# Side-chain substitutions in a minibinder against YunG

The target is YunG, from Bacillales.

Target sequence: MDNVKGKRIYEALIKSWSIETSSKWTIENPAKGQCGVTALVVQDIYGGKIKKTKIGDVWHFYNFIGGKRFDFTETQFNKKLNYMDVESNRKEAFADTNEKQYDILKEKIMKEFKLSFDS

Starting binder sequence: MKLTLEQAKARMDELIEEAKNDEDAAFYAYKVLMRFELILKRQGKDKEWEELKKKYEEKLPNN

The predicted pose of the binder on its target:
């Protein structure tokens, strides 16, 4: 995945994130609580790996595609992250979300794909 | 806490400076720009933000 595709999926993500995809969502911080569900849906579309880093006592999930880190939910934090790039997987990312939240985000992103992305 | 145009401009000026020679910082700045647009549109400040947004988009690589 390149930065042009990264911008396009980010545009779809920020439009699609809602209280239905994370209980922590707000208009001012739409990415809050979205890291697991986002990592899963991005991997569905672009493949690659899910990796994680520790922030305080909580794991933060993101994507590693074509040898490059893509953290679409990093804006939920007020500072730059120290990325450990620890190997993770769909099972761990799914523990950070649930099937309903995942299904909703996936459906919304697929609608945006019909309008914006080659699949 | 309500985001103001002054706060958004000050933050974007800072992020653009970091983005000059750092592709990851440039992508981060882009994500913040889109978040600010979402917030400011809900405040009815689209018109005031539009010229500032164009300025920052021109300064970010990969457009």
């Amino acid at each position: 995945m390149d930065n042009v595709k990264g911008k396009r999926i980010y545009e779809a993500l920020i439009k699609s994130w809602s209280i239905e995809t994370s209980s922590k969502w707000t208009i001012e911080n739409p990415a809050k609580g979205q890291c697991g569900v986002t990592a899963l849906v991005v991997q569905d579309i672009y493949g690659g790996k899910i990796k994680k880093t520790k922030i305080g006592d909580v794991w933060h999930f993101y994507n590693f595609i074509g040898g490059k880190r893509f953290d679409f939910t990093e804006t939920q934090f007020n500072k730059k992250l120290n990325y450990m790039d620890v190997e993770s997987n769909r099972k761990e990312a799914f523990a950070d979300t649930n099937e309903k939240q995942y299904d909703i985000l996936k459906e919304k992103i697929m609608k945006e794909f019909k309008l914006s992305f080659d699949s | 806490m309500k985001l103001t145009l002054e706060q958004a401009k000050a933050r974007m000026d800072e992020l653009i400076e970091e983005a000059k020679n750092d592709e990851d910082a440039a992508f981060y700045a882009y994500k913040v720009l889109m978040r600010f647009e979402l917030i400011l549109k809900r405040q009815g400040k689209d018109k005031e933000w539009e010229e500032l947004k164009k300025k920052y988009e021109e300064k970010l690589p990969n457009n």

All structures and binding outcomes here are computed predictions, and none has been checked by experiment.

## Helix 2, from its far end to its middle

Problem: If Ile39→Val is made late in the binder's helix 2, would you expect a stronger or weaker binder?

Solution: Neither; predicted binding is comparable, and the starting design remains the incumbent, the best so far, on which the next mutant is built. Valine rests against the target's loop residue Glu28 as isoleucine does, so the extra carbon seems dispensable.

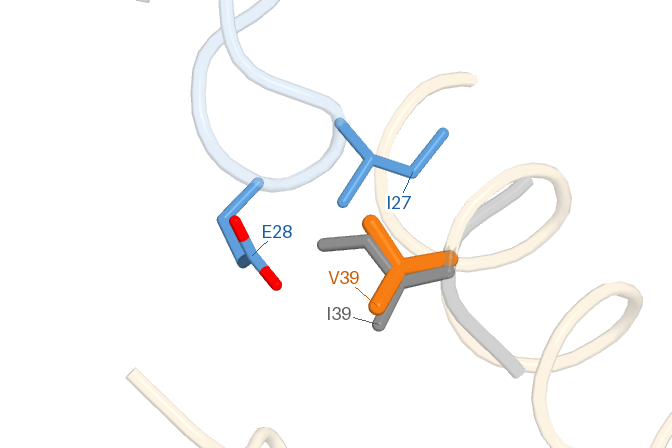
Ile39→Val beside target Ile27 and Glu28, with the old side chain gray, the new one orange and target residues blue. Each close-up shows one of several predicted models, with close polar atoms joined by dashes; the text follows the consensus of the predictions, so the two can differ.

Problem: What consequence does Lys31→Val, in the middle of helix 2, have for predicted binding?

Solution: Predicted binding becomes far weaker, and the incumbent stays. Lysine lies against target Tyr10, with a backbone hydrogen bond there, forms a salt bridge with Glu74 and hydrogen-bonds to the backbone of Asp71. The mutant cannot be placed reliably on the target, perhaps because short, branched valine lacks the reach.

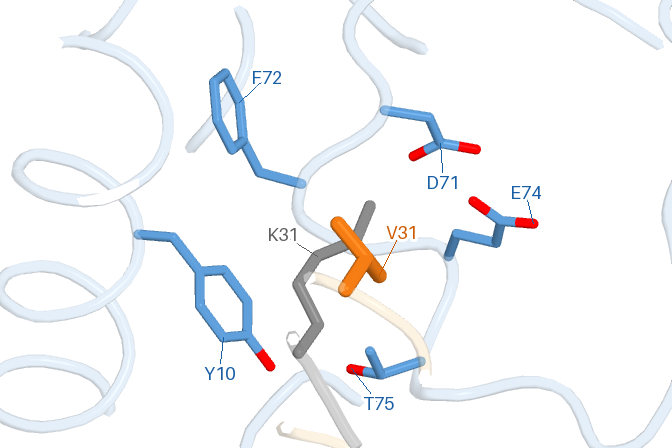
Lys31→Val with target Tyr10, Asp71, Phe72, Glu74 and Thr75.

Problem: If we make Lys31→Phe/Asn62→Thr, do we lose predicted affinity?

Solution: Yes, predicted affinity falls steeply, and the pair is dropped. No dependable bound structure emerges. Besides Lys31, the mutant gives up Asn62, which touches target Asn3 from the binder's tail and has a backbone hydrogen bond with Lys7. A rigid ring may fit poorly at 31, but the two effects cannot be separated.

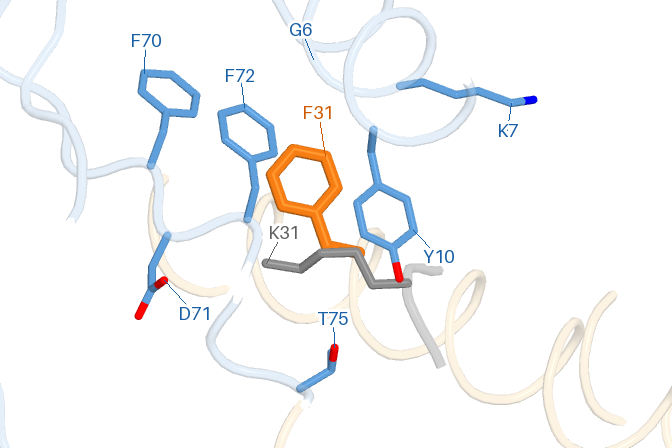
Lys31→Phe among target residues including Tyr10, Phe70, Phe72 and Thr75.

Problem: Is Lys31→Met predicted to strengthen or weaken binding?

Solution: It is predicted to strengthen it greatly, and this mutant becomes the incumbent. Methionine keeps the interactions with target Tyr10 and trades those with Asp71 and Glu74 for packing against Phe72 and Thr75. Elsewhere, binder Phe27 gains contact with target Asn3, while binder Glu23 and Asn63 lose hydrogen bonds. Methionine probably offers lysine's flexible reach without the cost of burying a charge between aromatic rings.

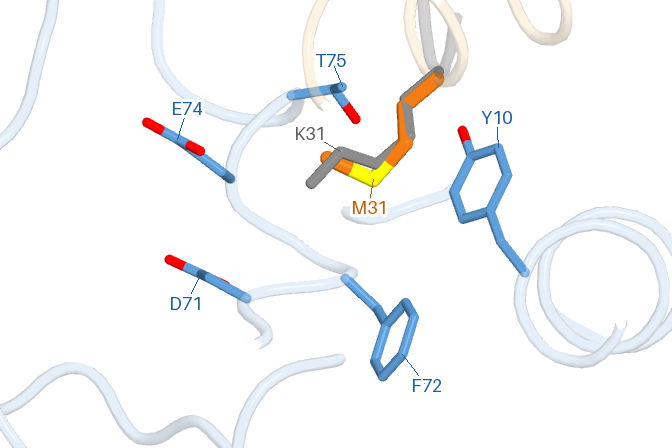
Lys31→Met with target Tyr10, Asp71, Phe72, Glu74 and Thr75.

Problem: Is Arg42→Lys, at the far end of helix 2, favourable or unfavourable for predicted binding?

Solution: Neither; it looks neutral, so Arg42 stays. Both side chains lean on the target's loop residue Ile27, and either long, positively charged residue apparently serves.

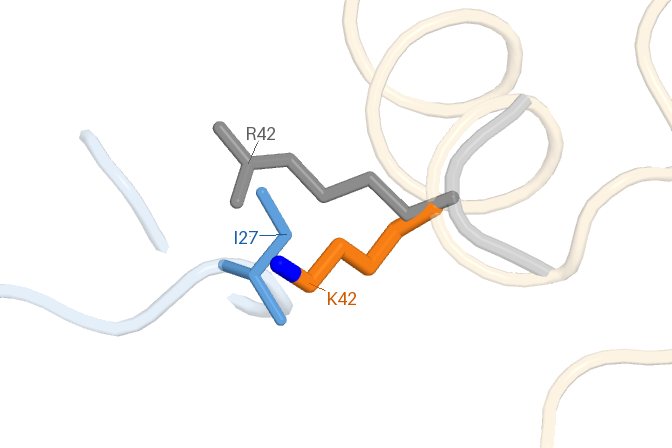
Arg42→Lys beside target Ile27.

## The face against target Lys7, Tyr10 and Thr75

Problem: If Phe27→Glu is made in helix 2, would you expect a stronger or weaker binder?

Solution: A far weaker one is predicted, and Phe27 stays. The ring nestles against Asn3, Gly6 and Lys7 of a target helix and against nearby Phe70 and Phe72. The glutamate mutant has no trustworthy placement, plausibly because a carboxylate would shed water to enter a largely nonpolar site.

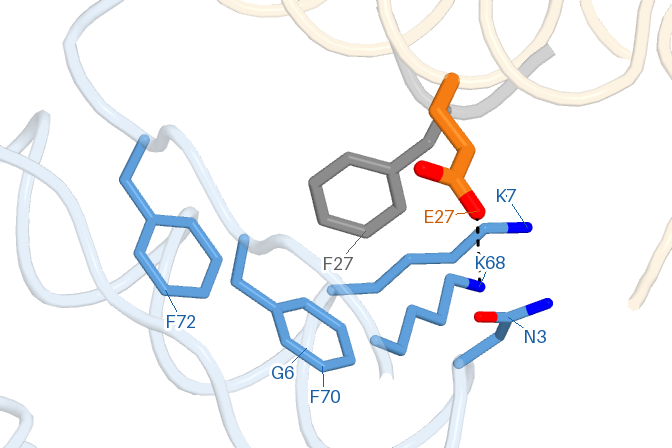
Phe27→Glu among target residues including Gly6, Lys7, Phe70 and Phe72.

Problem: What does Met31→Gln do to predicted binding?

Solution: Predicted binding becomes far weaker, so Met31 stays. Glutamine holds on to target Tyr10 and hydrogen-bonds to the Asp71 backbone, but loses Phe72 and Thr75. Binder Phe27 also parts from target Asn3. Since glutamine and methionine are similar in length, nonpolar packing appears to be worth more here than a hydrogen bond.

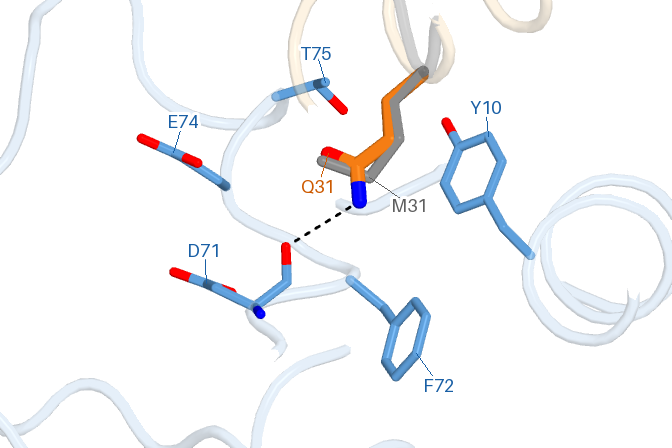
Met31→Gln with target Tyr10, Asp71, Phe72, Glu74 and Thr75.

Problem: If we make Tyr28→Phe/Tyr30→Phe in helix 2, do we lose predicted affinity?

Solution: No, predicted affinity rises, and this mutant is the new incumbent. Each ring loses its hydroxyl. Binder residue 28 still covers target Glu74 and Thr75. Residue 30 gives up its hydrogen bond to target Glu11, but still packs against Lys7 and Glu11 and adds Tyr10. Binder Glu23 regains its hydrogen bond to target Asn3. The added aromatic contact may help, though neither substitution can be credited alone.

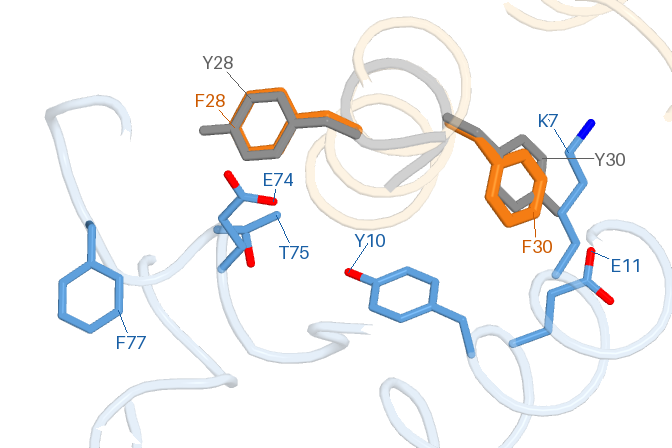
Tyr28→Phe/Tyr30→Phe with target Lys7, Tyr10, Glu11, Glu74, Thr75 and Phe77.

Problem: Is Phe28→Met predicted to strengthen or weaken binding?

Solution: It is predicted to weaken it, and Phe28 is kept. Methionine still meets target Glu74 and Thr75, yet binder Phe27 loses target Asn3 and binder Arg35 loses target Pro30. A flat ring may seat the helix better than a flexible chain.

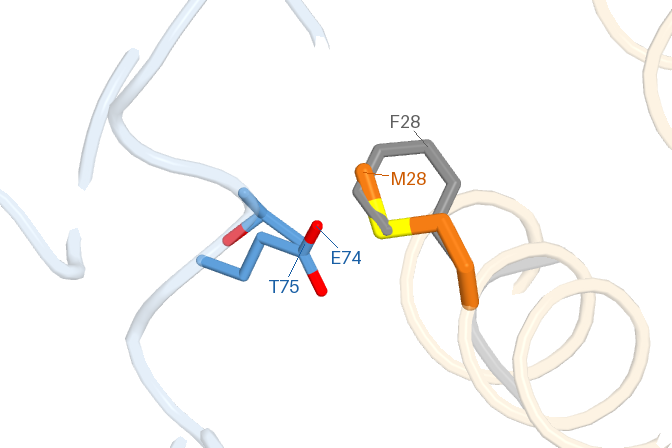
Phe28→Met beside target Glu74 and Thr75.

Problem: Is Phe27→Trp favourable or unfavourable for predicted binding?

Solution: Strongly unfavourable; the incumbent stands. Tryptophan retains target Gly6 and Lys7 but loses Asn3 and Phe72. Binder Glu23 also loses its hydrogen bond to target Asn3, and binder Phe30 its packing against target Glu11. The larger ring is probably too bulky to settle where phenylalanine does.

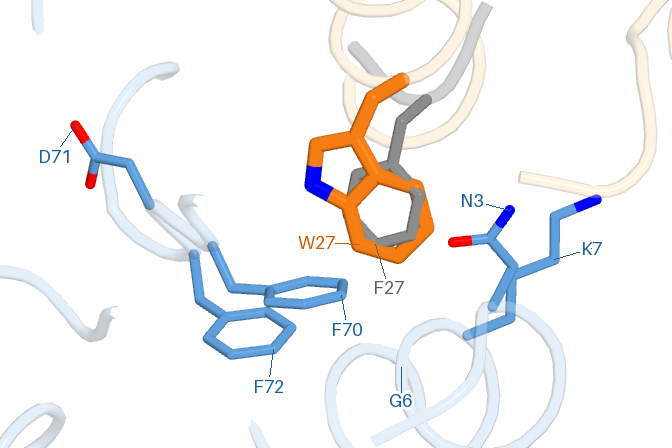
Phe27→Trp among target residues including Asn3, Gly6, Lys7 and Phe72.

Problem: If Glu18→Trp/Phe27→Asn is made, would you expect a stronger or weaker binder?

Solution: Far weaker, by prediction, and neither substitution is kept. There is no reliable bound arrangement to inspect. Glu18, in the binder's helix 1, only grazes target Lys80, whereas Phe27 is well embedded. Replacing the ring with a small polar amide is the likelier cause, given the other mutants at 27, although Trp18 may contribute.

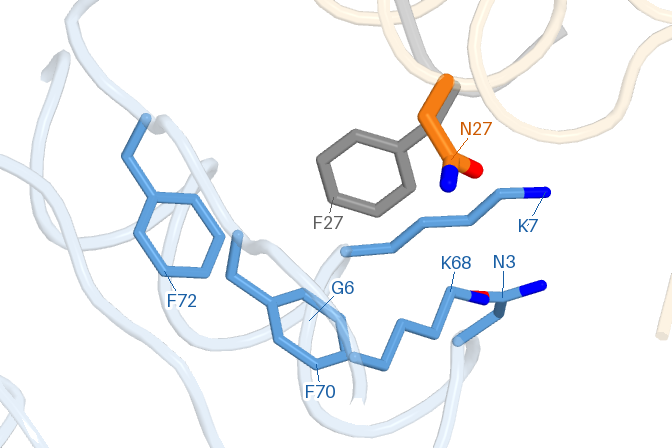
Phe27→Asn among target residues including Asn3, Gly6, Lys7 and Phe72.

Problem: What consequence does Phe30→Trp/Met34→His, both in helix 2, have for predicted binding?

Solution: Predicted binding becomes weaker, and the pair is discarded. Trp30 keeps phenylalanine's partners, but His34 merely brushes target Tyr10, Glu11 and Ile14, where methionine packs against Tyr10. Binder Arg35 loses target Pro30, and binder Pro61 its backbone hydrogen bond with target Lys7, while binder Phe27 and Asn63 gain contacts. Looser packing at 34 is a plausible cause, as is extra bulk at 30.

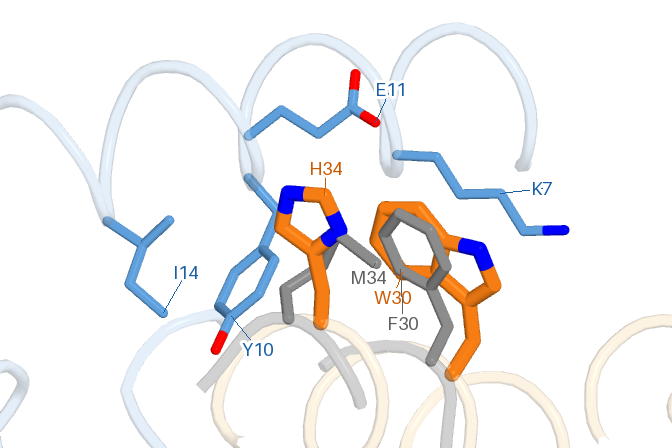
Phe30→Trp/Met34→His with target Lys7, Tyr10, Glu11 and Ile14.

## The residues flanking binder Met31

Problem: If we make Val32→Glu, do we lose predicted affinity?

Solution: No, we gain predicted affinity, and Glu32 joins the incumbent. Valine hardly reaches target Thr75, while glutamate packs against it, and binder Phe27 picks up target Phe70. The longer side chain may explain the gain, along with glutamate's greater tendency to form helices.

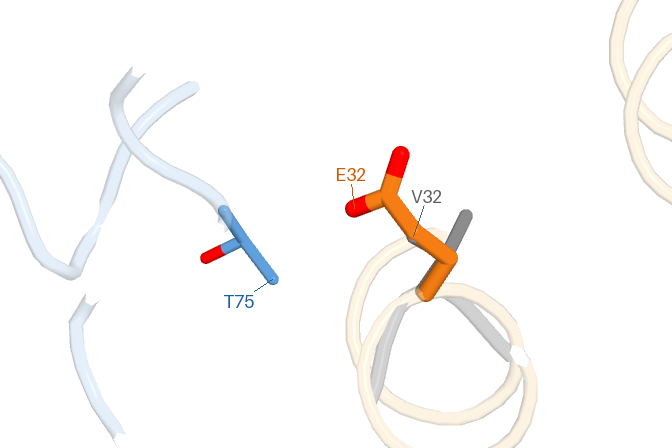
Val32→Glu beside target Thr75.

Problem: Is Met34→Leu predicted to strengthen or weaken binding?

Solution: It is predicted to strengthen it, giving a new incumbent. Leucine keeps the packing against target Tyr10 and extends it to Glu11. Its branched, nonpolar tip probably fits this patch of the target helix more snugly, with less flexibility to lose on binding.

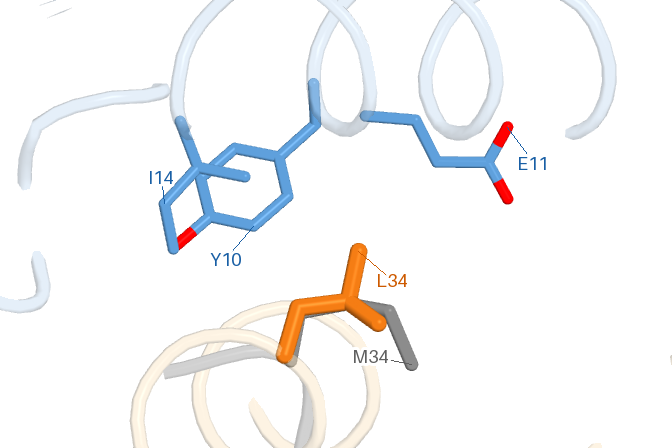
Met34→Leu with target Tyr10, Glu11 and Ile14.

Problem: Is Glu32→Gln favourable or unfavourable for predicted binding?

Solution: Neither; it looks neutral, and Glu32 remains. Glutamine meets target Thr75 just as glutamate does. This suggests that the advantage over valine depends on their shared shape and does not require a negative charge.

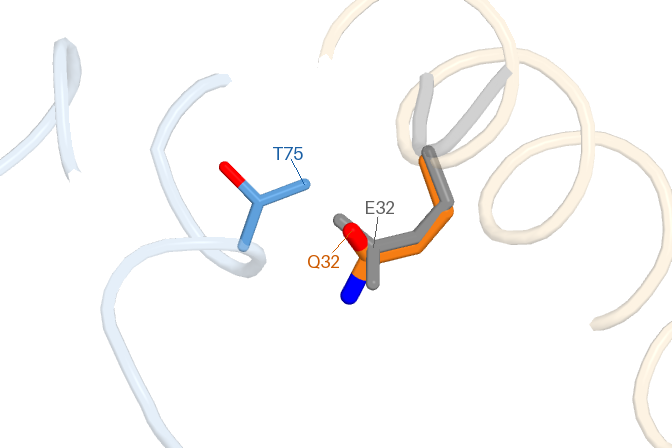
Glu32→Gln beside target Thr75.

Problem: If Phe30→Asp is made, would you expect a stronger or weaker binder?

Solution: Neither; predicted binding is comparable, and the incumbent keeps Phe30. Aspartate loses target Tyr10 and Glu11, but stays against Lys7 and forms a salt bridge with it. Binder Arg35, Asn62 and Asn63 gain interactions, while binder Leu38 loses target Pro30. The charge pairing and these gains may offset the missing ring.

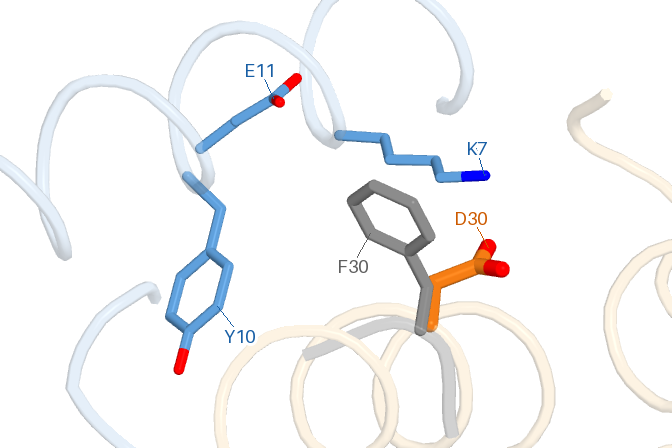
Phe30→Asp with target Lys7, Tyr10 and Glu11.

Problem: What does Phe30→His do to predicted binding?

Solution: Predicted binding becomes weaker, so Phe30 stays. Histidine also keeps target Lys7 and loses Tyr10 and Glu11, but forms no salt bridge. It seems to give up phenylalanine's packing without aspartate's compensation.

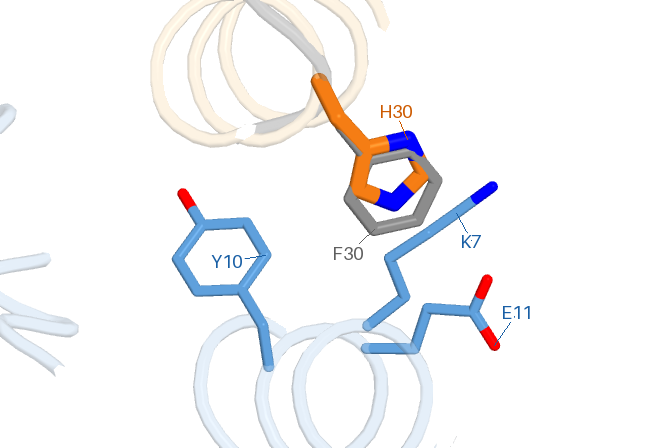
Phe30→His with target Lys7, Tyr10 and Glu11.

## The rims of the interface

Problem: If we make Glu23→Gly/Arg42→Ser, at opposite ends of helix 2, do we lose predicted affinity?

Solution: No, predicted affinity is about the same, and the incumbent is unchanged. Glycine forfeits the salt bridge with target Lys68 and only skims Asn3, while serine still touches target Ile27. Neither that salt bridge nor a long side chain at 42 appears essential, though opposing effects could cancel.

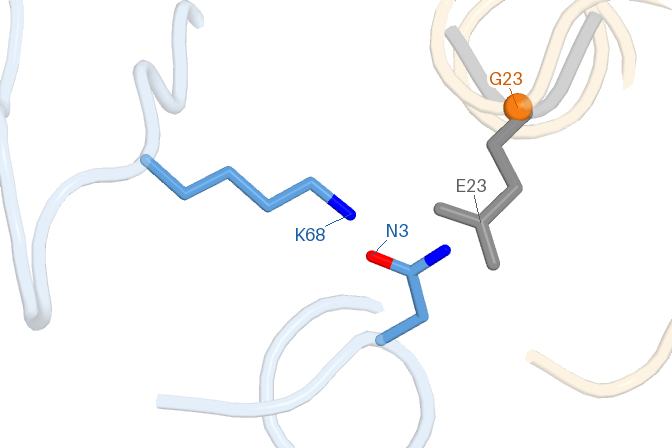
Glu23→Gly beside target Asn3 and Lys68.

## The whole interface

The best design carries Tyr28→Phe/Tyr30→Phe/Lys31→Met/Val32→Glu/Met34→Leu. Its interface is modelled with confidence, and it is predicted to bind far better than the starting design.

Final binder sequence: MKLTLEQAKARMDELIEEAKNDEDAAFFAFMELLRFELILKRQGKDKEWEELKKKYEEKLPNN

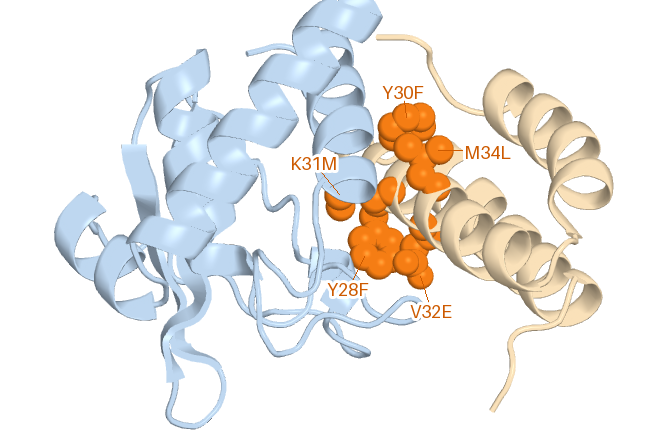
The final complex, with the target pale blue, the binder pale orange and side chains that differ from the start as orange spheres.

Against YunG, the predictions favour a helix anchored by closely fitting nonpolar side chains at binder positions 27 and 31. Phenylalanine suits 27, against target Gly6, Lys7 and Phe72, and methionine suits 31, between target Tyr10, Phe72 and Thr75. They argue against polar or larger residues at 27, and against valine, polar or charged residues, and possibly rings at 31.

Around these anchors, they favour a ring over methionine at 28, glutamate or glutamine over valine at 32, and leucine at 34. Position 30 accepts phenylalanine for packing or aspartate for pairing with target Lys7, while histidine does less well. Binder positions 23, 39 and 42 tolerate the substitutions tried, so the predicted priority is to match size, shape and polarity in the middle of the helix.